Mutating a nanobody against an Actinomyces oxidoreductase

The target is the F420-dependent NADP oxidoreductase from Actinomyces, possibly just one domain of it: MSGVERAANTPVRRAAVIGSGAWGTTFASLLAQAGTPTTIWARRREVADEINAGTNERYVPGHRLPSGLEATTDLTGAVKGAGVVVVAVPSQEAEGGPGTRPKHAG

The starting nanobody, numbered sequentially rather than by an antibody scheme, is: QVQLQESGGGLVQPGGSLRLSCAASGTTFNLILMGWYRQAPGKERELVASILGASNTRYAESVEGRFTISRDNVKNTLYLQMNSLKPEDTAMYYCRDFNFNSWGQGTQVTVSS

Backbone model:
């Protein structure tokens, strides 16, 4: 209840999702499907270009990604102006980072 | 971590129906993309159907129109409704979580003619 009231009068403009693996892409897709414009940051240009073309076959095989989702390799650009930033990189890639993801067997 | 357990397989006549279930336990809030695979003897495991979120679904051409994937997020259970079954559908069916790349142990479906 309290969290909703804090944000009730300020719509989330754009979300940024940092990471383009399975969780990052699928979570960003949920946000976009719910109507939140969402930018994924991807380390590799090839991945960003594929997401912008509407797919991510390595991690979301066979599914068309929603139209409210875009990708960039520019981390600063992804975060600038975002109303919420979600960190979705694997813990190995975020070595020593303060944010943690749920662990999973690799 | 996620544990997946399939059930609902069995022996059925051609044209019959079965409903498979996959119960998920553990850290289930990250289960956004899930699917069903099958593996017939001597063949590679193949994707049958997958679901992204609540309603974004994908089917193999061989099962489209006959199979329906769905999920119940309250029960953390993934379903595969299989109608108009054919002998070619005989296989071990596996539930997969794409986010953790976890697999269940499988449930056997046998369509005998």

All structures and outcomes here are computed predictions, untested in the laboratory.

Round 1 introduces I32L/G53L/R58K/F98E. In CDR1, I32 rests against target T26, F27 and L30. In CDR2, G53 grazes target L30, while R58 lies against G62 and H63 and hydrogen-bonds to the G62 backbone. In CDR3, F98 touches target P61. The combination is computed to be favorable and becomes the current lead. In a shifted pose, L53 reaches target S29, L30 and Q33, whereas L32 keeps only T26 and F27, K58 keeps only G62, and E98 has no lasting contact. Covering the target helix with leucine plausibly outweighs those losses, though no mutation is isolated.

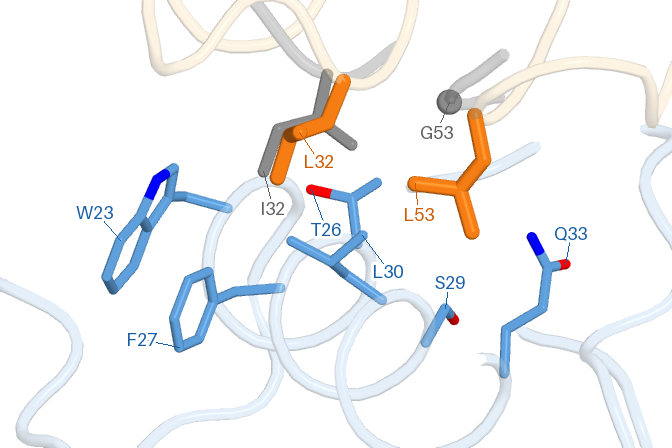
I32L and G53L beside target T26, F27, S29, L30 and Q33, with old side chains gray, new ones orange and target residues blue. Dashes in these pictures mark polar contacts in a single prediction; the text counts only contacts that most of the models share.

Round 2 tries F29S/L53G/E98F/N101D. Of the residues replaced, only L53 steadily touches the target, at S29, L30 and Q33. The variant ranks far worse and cannot be placed reliably. Stripping away the leucine is a likely contributor, although the other mutations may matter too.

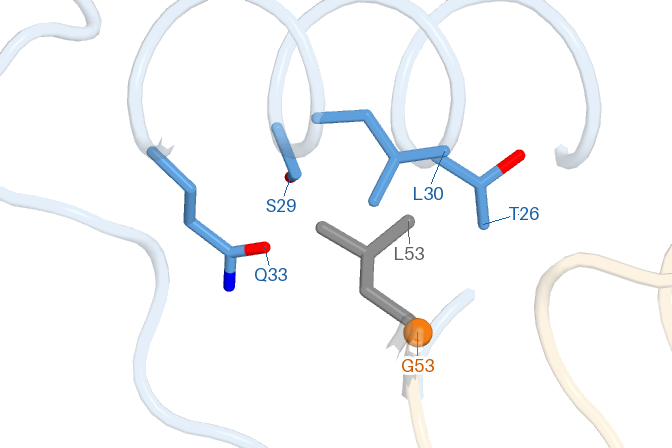
L53G near target T26, S29, L30 and Q33.

Round 3 makes L52F/E98F. L52 of CDR2 sits against target T26 and H63, while E98 has no regular partner. The modelled interface improves, and this becomes the current lead. F52 spans target T26, S29, V60, H63 and L65, and F98 recovers P61. As the pose adjusts, L32 loses target F27, L33 loses T26, and N56 loses a backbone hydrogen bond to H63. A broad ring bridging the target's helix and loop probably compensates, but the two mutations share the credit.

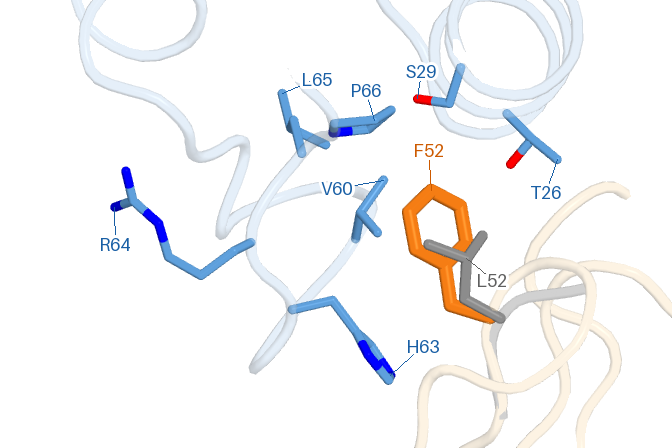
L52F among target T26, S29, V60, H63 and L65, with the old binder laid onto the new pose.

Round 4 tests I51N/N56L/T57N/N99I. The CDR2 residues only brush target H63, and N56 also Q33. N99 of CDR3 lies against target W23 and hydrogen-bonds to its backbone and to T26. The set is predicted to be severely damaging. The pose moves, and I99 touches target A22, W23 and T26 without those bonds, while the CDR2 contacts stay faint. The cause is unclear, but position 51 usually faces a nanobody's core, where asparagine could unsettle CDR2.

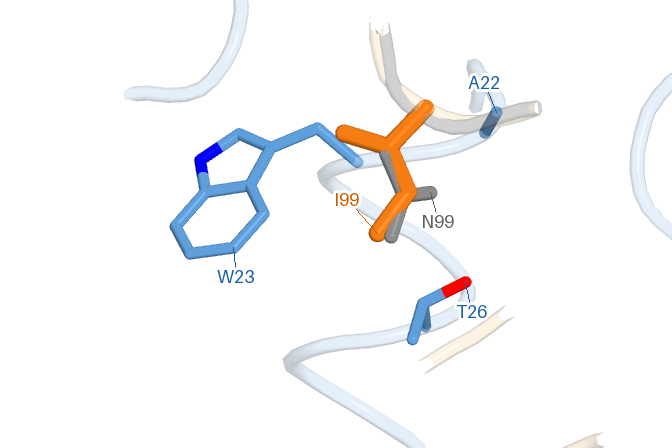
N99I beside target A22, W23 and T26.

In round 5, I51V/L53Y replaces an isoleucine that skims target H63 and the leucine covering target S29, L30 and Q33. This pair ranks much worse. In an altered pose, Y53 keeps L30 and Q33 and hydrogen-bonds to Q33, but loses S29. Tyrosine may be too long to sit as leucine does, or the smaller V51 may support CDR2 less well.

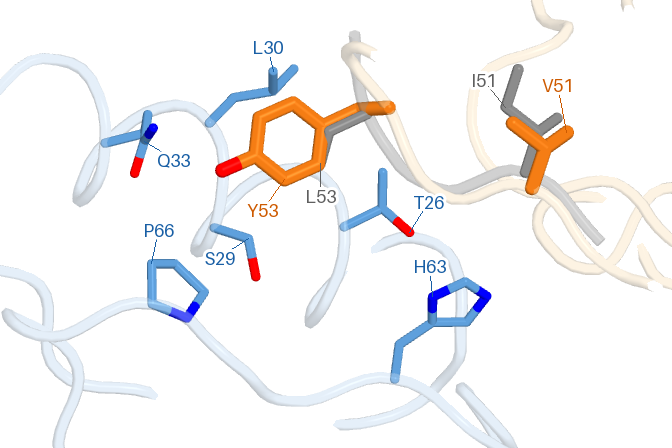
L53Y and I51V with target S29, L30, Q33 and H63.

Round 6 changes CDR3 with F98V/N99W, where F98 covers target P61 and N99 engages W23 and T26. The modelled interface deteriorates sharply. V98 hardly reaches P61, and W99 leaves its partners for target A22 and a hydrogen bond to the Y59 backbone. N56 gains hydrogen bonds to target H63 and R64, but F52 loses L65 and L53 loses Q33. The bulky tryptophan may push the nanobody off its better packing.

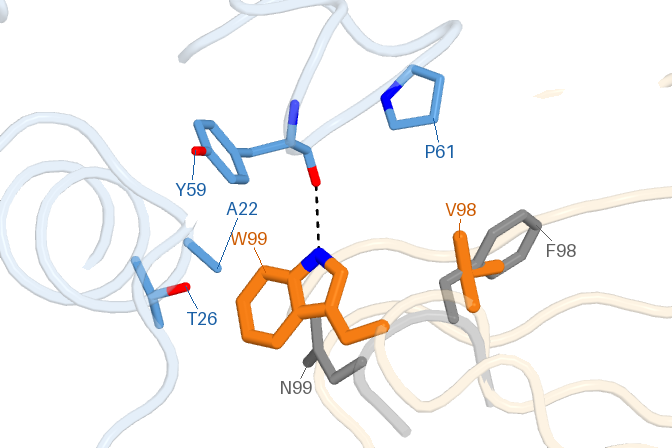
N99W and F98V near target A22, T26, Y59 and P61, with the old binder laid onto the new pose.

Round 7 brings F29M/L33T to CDR1. In the current lead, F29 touches target T26 and F27, and L33 touches V60. The change is computed to be highly unfavorable, with no dependable pose. Losing an aromatic ring and shortening a hydrophobic side chain could each weaken the fit.

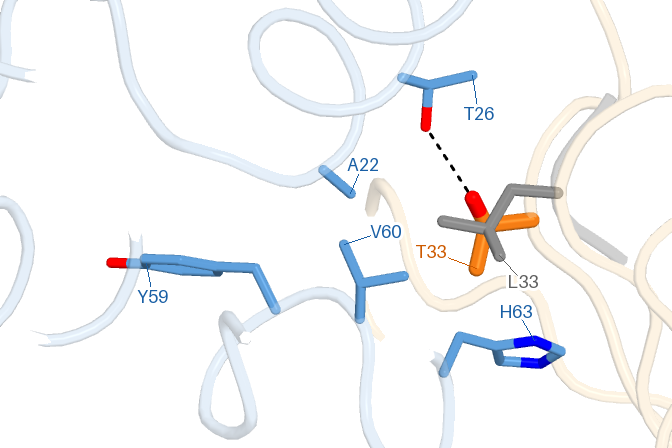
L33T near target T26, Y59, V60 and H63.

Round 8 makes the single mutation S50L, at a CDR2 serine that hydrogen-bonds to target H63. It ranks far worse, and no convincing complex emerges. Leucine cannot make that bond and probably crowds the histidine, suggesting that this position needs a small polar side chain.

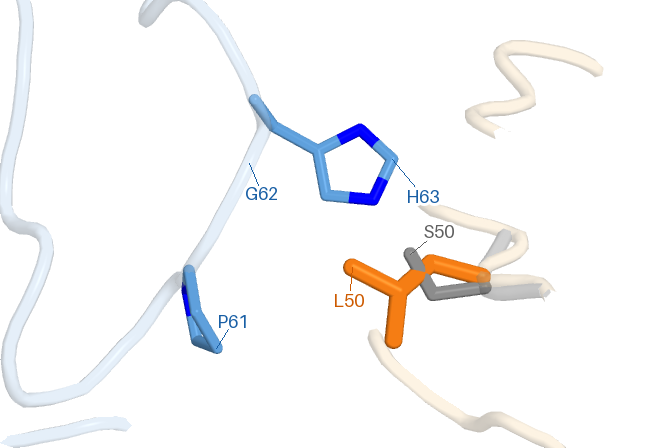
S50L beside target P61, G62 and H63, with the variant laid onto the earlier design's pose.

Round 9 combines L53S/N56I/T57M/N99Q. L53 covers target S29, L30 and Q33, N56 and T57 lie at the fringe near H63, and N99 bonds to W23 and T26. The prediction is heavy damage, and the pose becomes uncertain. Serine would leave the helix around target L30 largely uncovered, though any of these mutations could contribute.

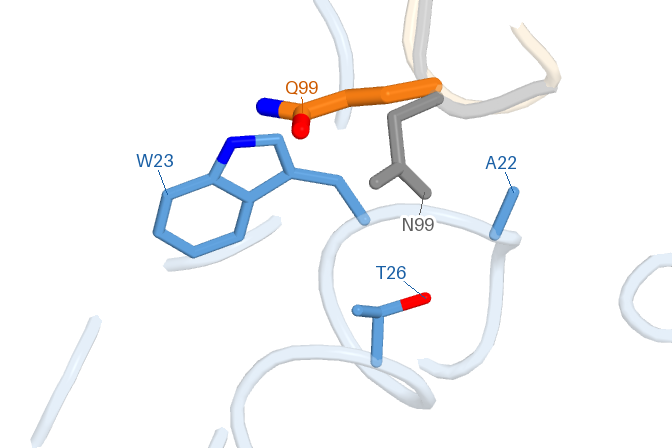
N99Q near target A22, W23 and T26, with the variant laid onto the earlier design's pose.

Round 10 tries N99L alone, replacing the asparagine that hydrogen-bonds to target W23 and T26. It is predicted to be tolerated, with no clear gain, so the current lead stays. L99 nestles against target A22, W23 and T26 and has a backbone hydrogen bond with W23. A shift also brings framework L47 onto target P61 and F100 onto W23. Nonpolar contact apparently makes up for the lost bond to T26.

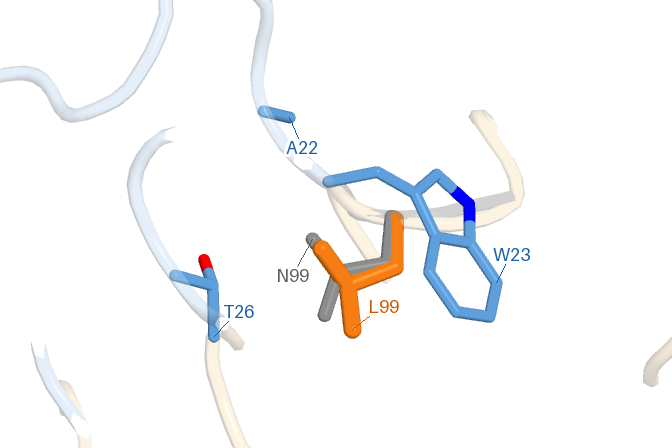
N99L with target A22, W23 and T26, with the old binder laid onto the new pose.

Round 11 applies F52L/L53G. F52 bridges target T26 and S29 to V60, H63 and L65, while L53 extends along the helix to L30 and Q33. The result is computed to be strongly unfavorable, without a trustworthy pose. Shrinking both neighbors likely removes much of the interface's hydrophobic center.

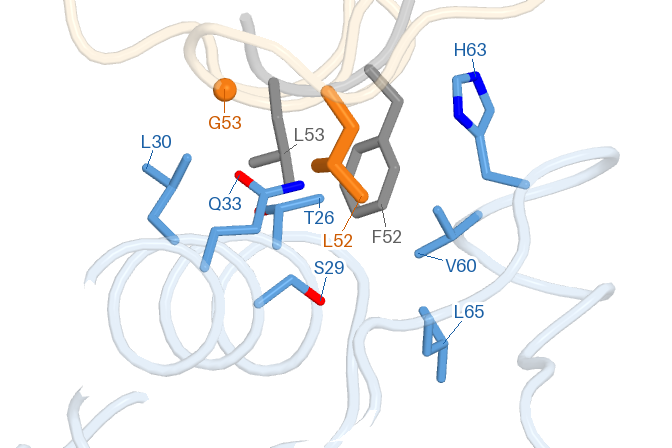
F52L and L53G facing target T26, S29, L30, Q33, V60, H63 and L65.

Round 12 tests N56M/F100Y. N56 lightly touches target Q33 and H63, and F100 of CDR3 has no persistent contact. The ranking is essentially unchanged, and neither mutation is kept. M56 remains peripheral, now also grazing target R64, and Y100 meets W23. These edge contacts seem to add little.

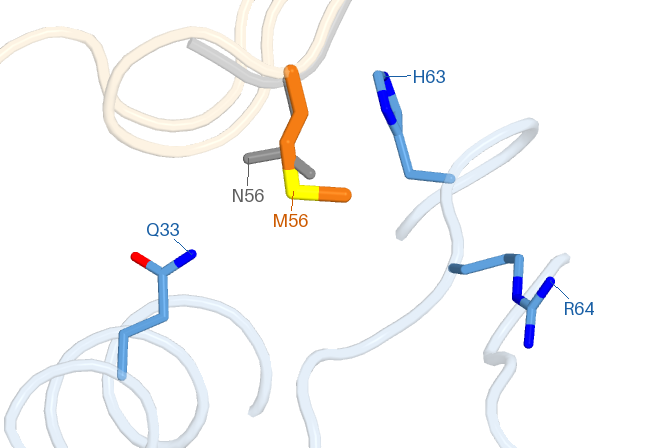
N56M near target Q33, H63 and R64.

Round 13 introduces F29S/F52L/L53G/A54D. F29 leans on target T26 and F27, F52 and L53 cover the helix and adjoining loop, and A54 has no steady partner. The variant ranks far worse and finds no reliable placement. Because F52L/L53G has the same effect by itself, this says little about F29S or A54D.

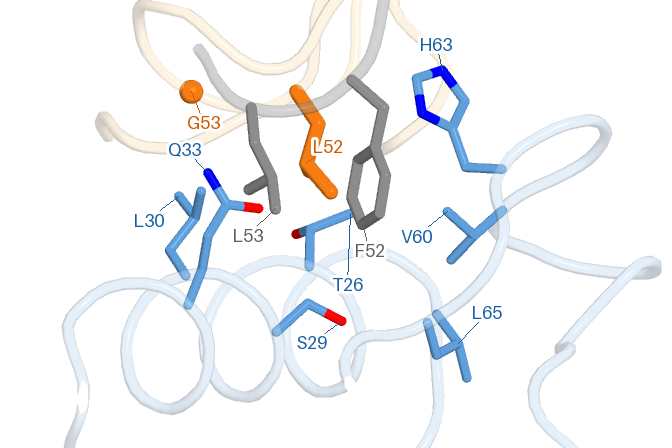
F52L and L53G opposite target T26, S29, L30, Q33, V60, H63 and L65.

Round 14, F52Y, adds a hydroxyl to the ring lying among target T26, S29, V60, H63 and L65. The mutation is computed to be unfavorable. Y52 keeps all those partners and even hydrogen-bonds to S29. The contacts do not explain the decline, though burying a hydroxyl may cost more than its bond returns.

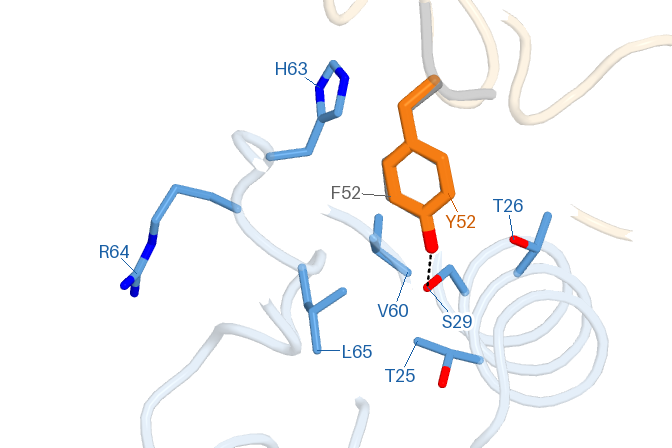
F52Y among target T26, S29, V60, H63 and L65.

Round 15 makes N99M, again replacing the asparagine bonded to target W23 and T26. It is predicted to be advantageous and becomes the current lead. M99 lies against both residues without hydrogen bonds, and the adjusted pose brings F100 onto W23. Since leucine also recruits F100 but only breaks even, the benefit may come from the closer fit of methionine's flexible, unbranched chain.

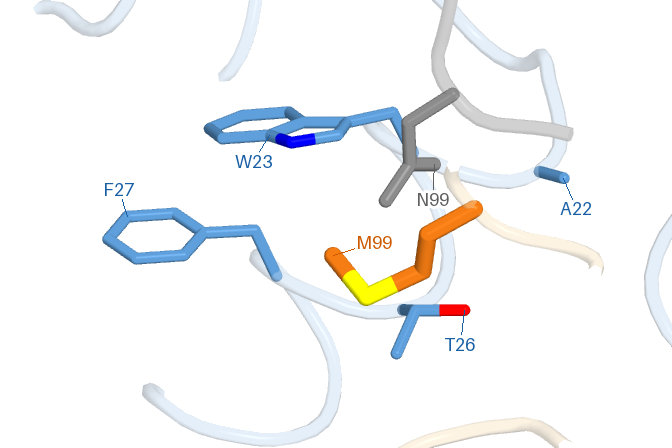
N99M beside target A22, W23, T26 and F27.

Round 16 tries F52W, enlarging the ring that touches target T26, S29, V60, H63 and L65. The modelled interface deteriorates. W52 adds target T25 and P66 and a hydrogen bond to T26, and M99 gains A22 and a backbone bond to W23, but L53 loses S29. Despite its wider reach, tryptophan may be too large to share the site with L53.

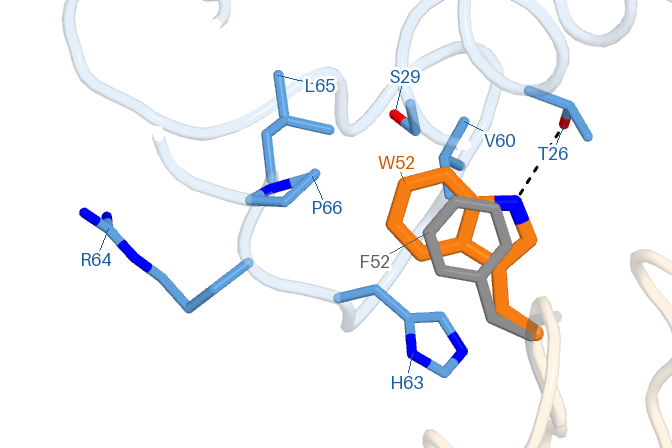
F52W among target T26, S29, V60, H63, L65 and P66, with the old binder laid onto the new pose.

Round 17 combines F29E/F52I/T57E/K58A. F29 now rests on target W23 and F27, F52 bridges helix and loop, T57 skims H63, and K58 touches G62. The set ranks much worse. E29 loses steady contact, and I52 reaches only target T26, L30 and H63. In the shifted pose, L53 loses target S29, M99 loses T26 and F100 loses W23, despite added contacts from L32, N56 and A58. Removing both aromatic rings is the likeliest cause, though neither change is isolated.

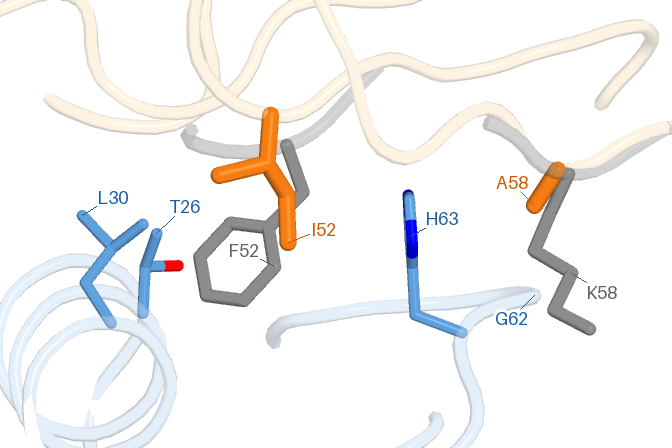
F52I and K58A near target T26, L30, G62 and H63, with the old binder laid onto the new pose.

The best design comes from round 15 and carries I32L/L52F/G53L/R58K/N99M. It ranks far better than the start, and its interface is predicted with confidence: QVQLQESGGGLVQPGGSLRLSCAASGTTFNLLLMGWYRQAPGKERELVASIFLASNTKYAESVEGRFTISRDNVKNTLYLQMNSLKPEDTAMYYCRDFMFNSWGQGTQVTVSS

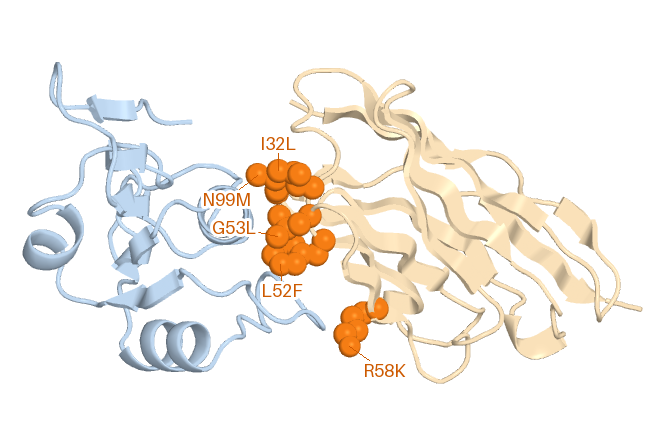
The whole final complex, with the target pale blue, the binder pale orange and side chains that differ from the start as orange spheres.

For this target, the predictions favor mostly hydrophobic coverage of the helix from W23 to Q33 and the loop from V60 to P66. Phenylalanine at binder position 52 bridges the two, and leucine at 53 covers target S29, L30, Q33 and P66. Methionine at 99 suits target W23 and T26, with F29 and F100 also gathering around W23. Binder L32 meets target T26 and L30, L33 meets V60, L47 and F98 meet P61, and K58 meets G62. The polar contact to preserve is the hydrogen bond from binder S50 to target H63.

The predictions argue against bulk at position 50, tyrosine or tryptophan at 52, and shrinking 52 and 53 together. Changes at 29 and 51 also warrant caution, though they appear only in combinations. Extra hydrogen bonds or contacts do not by themselves improve a design here, where well-sized nonpolar side chains appear to matter more.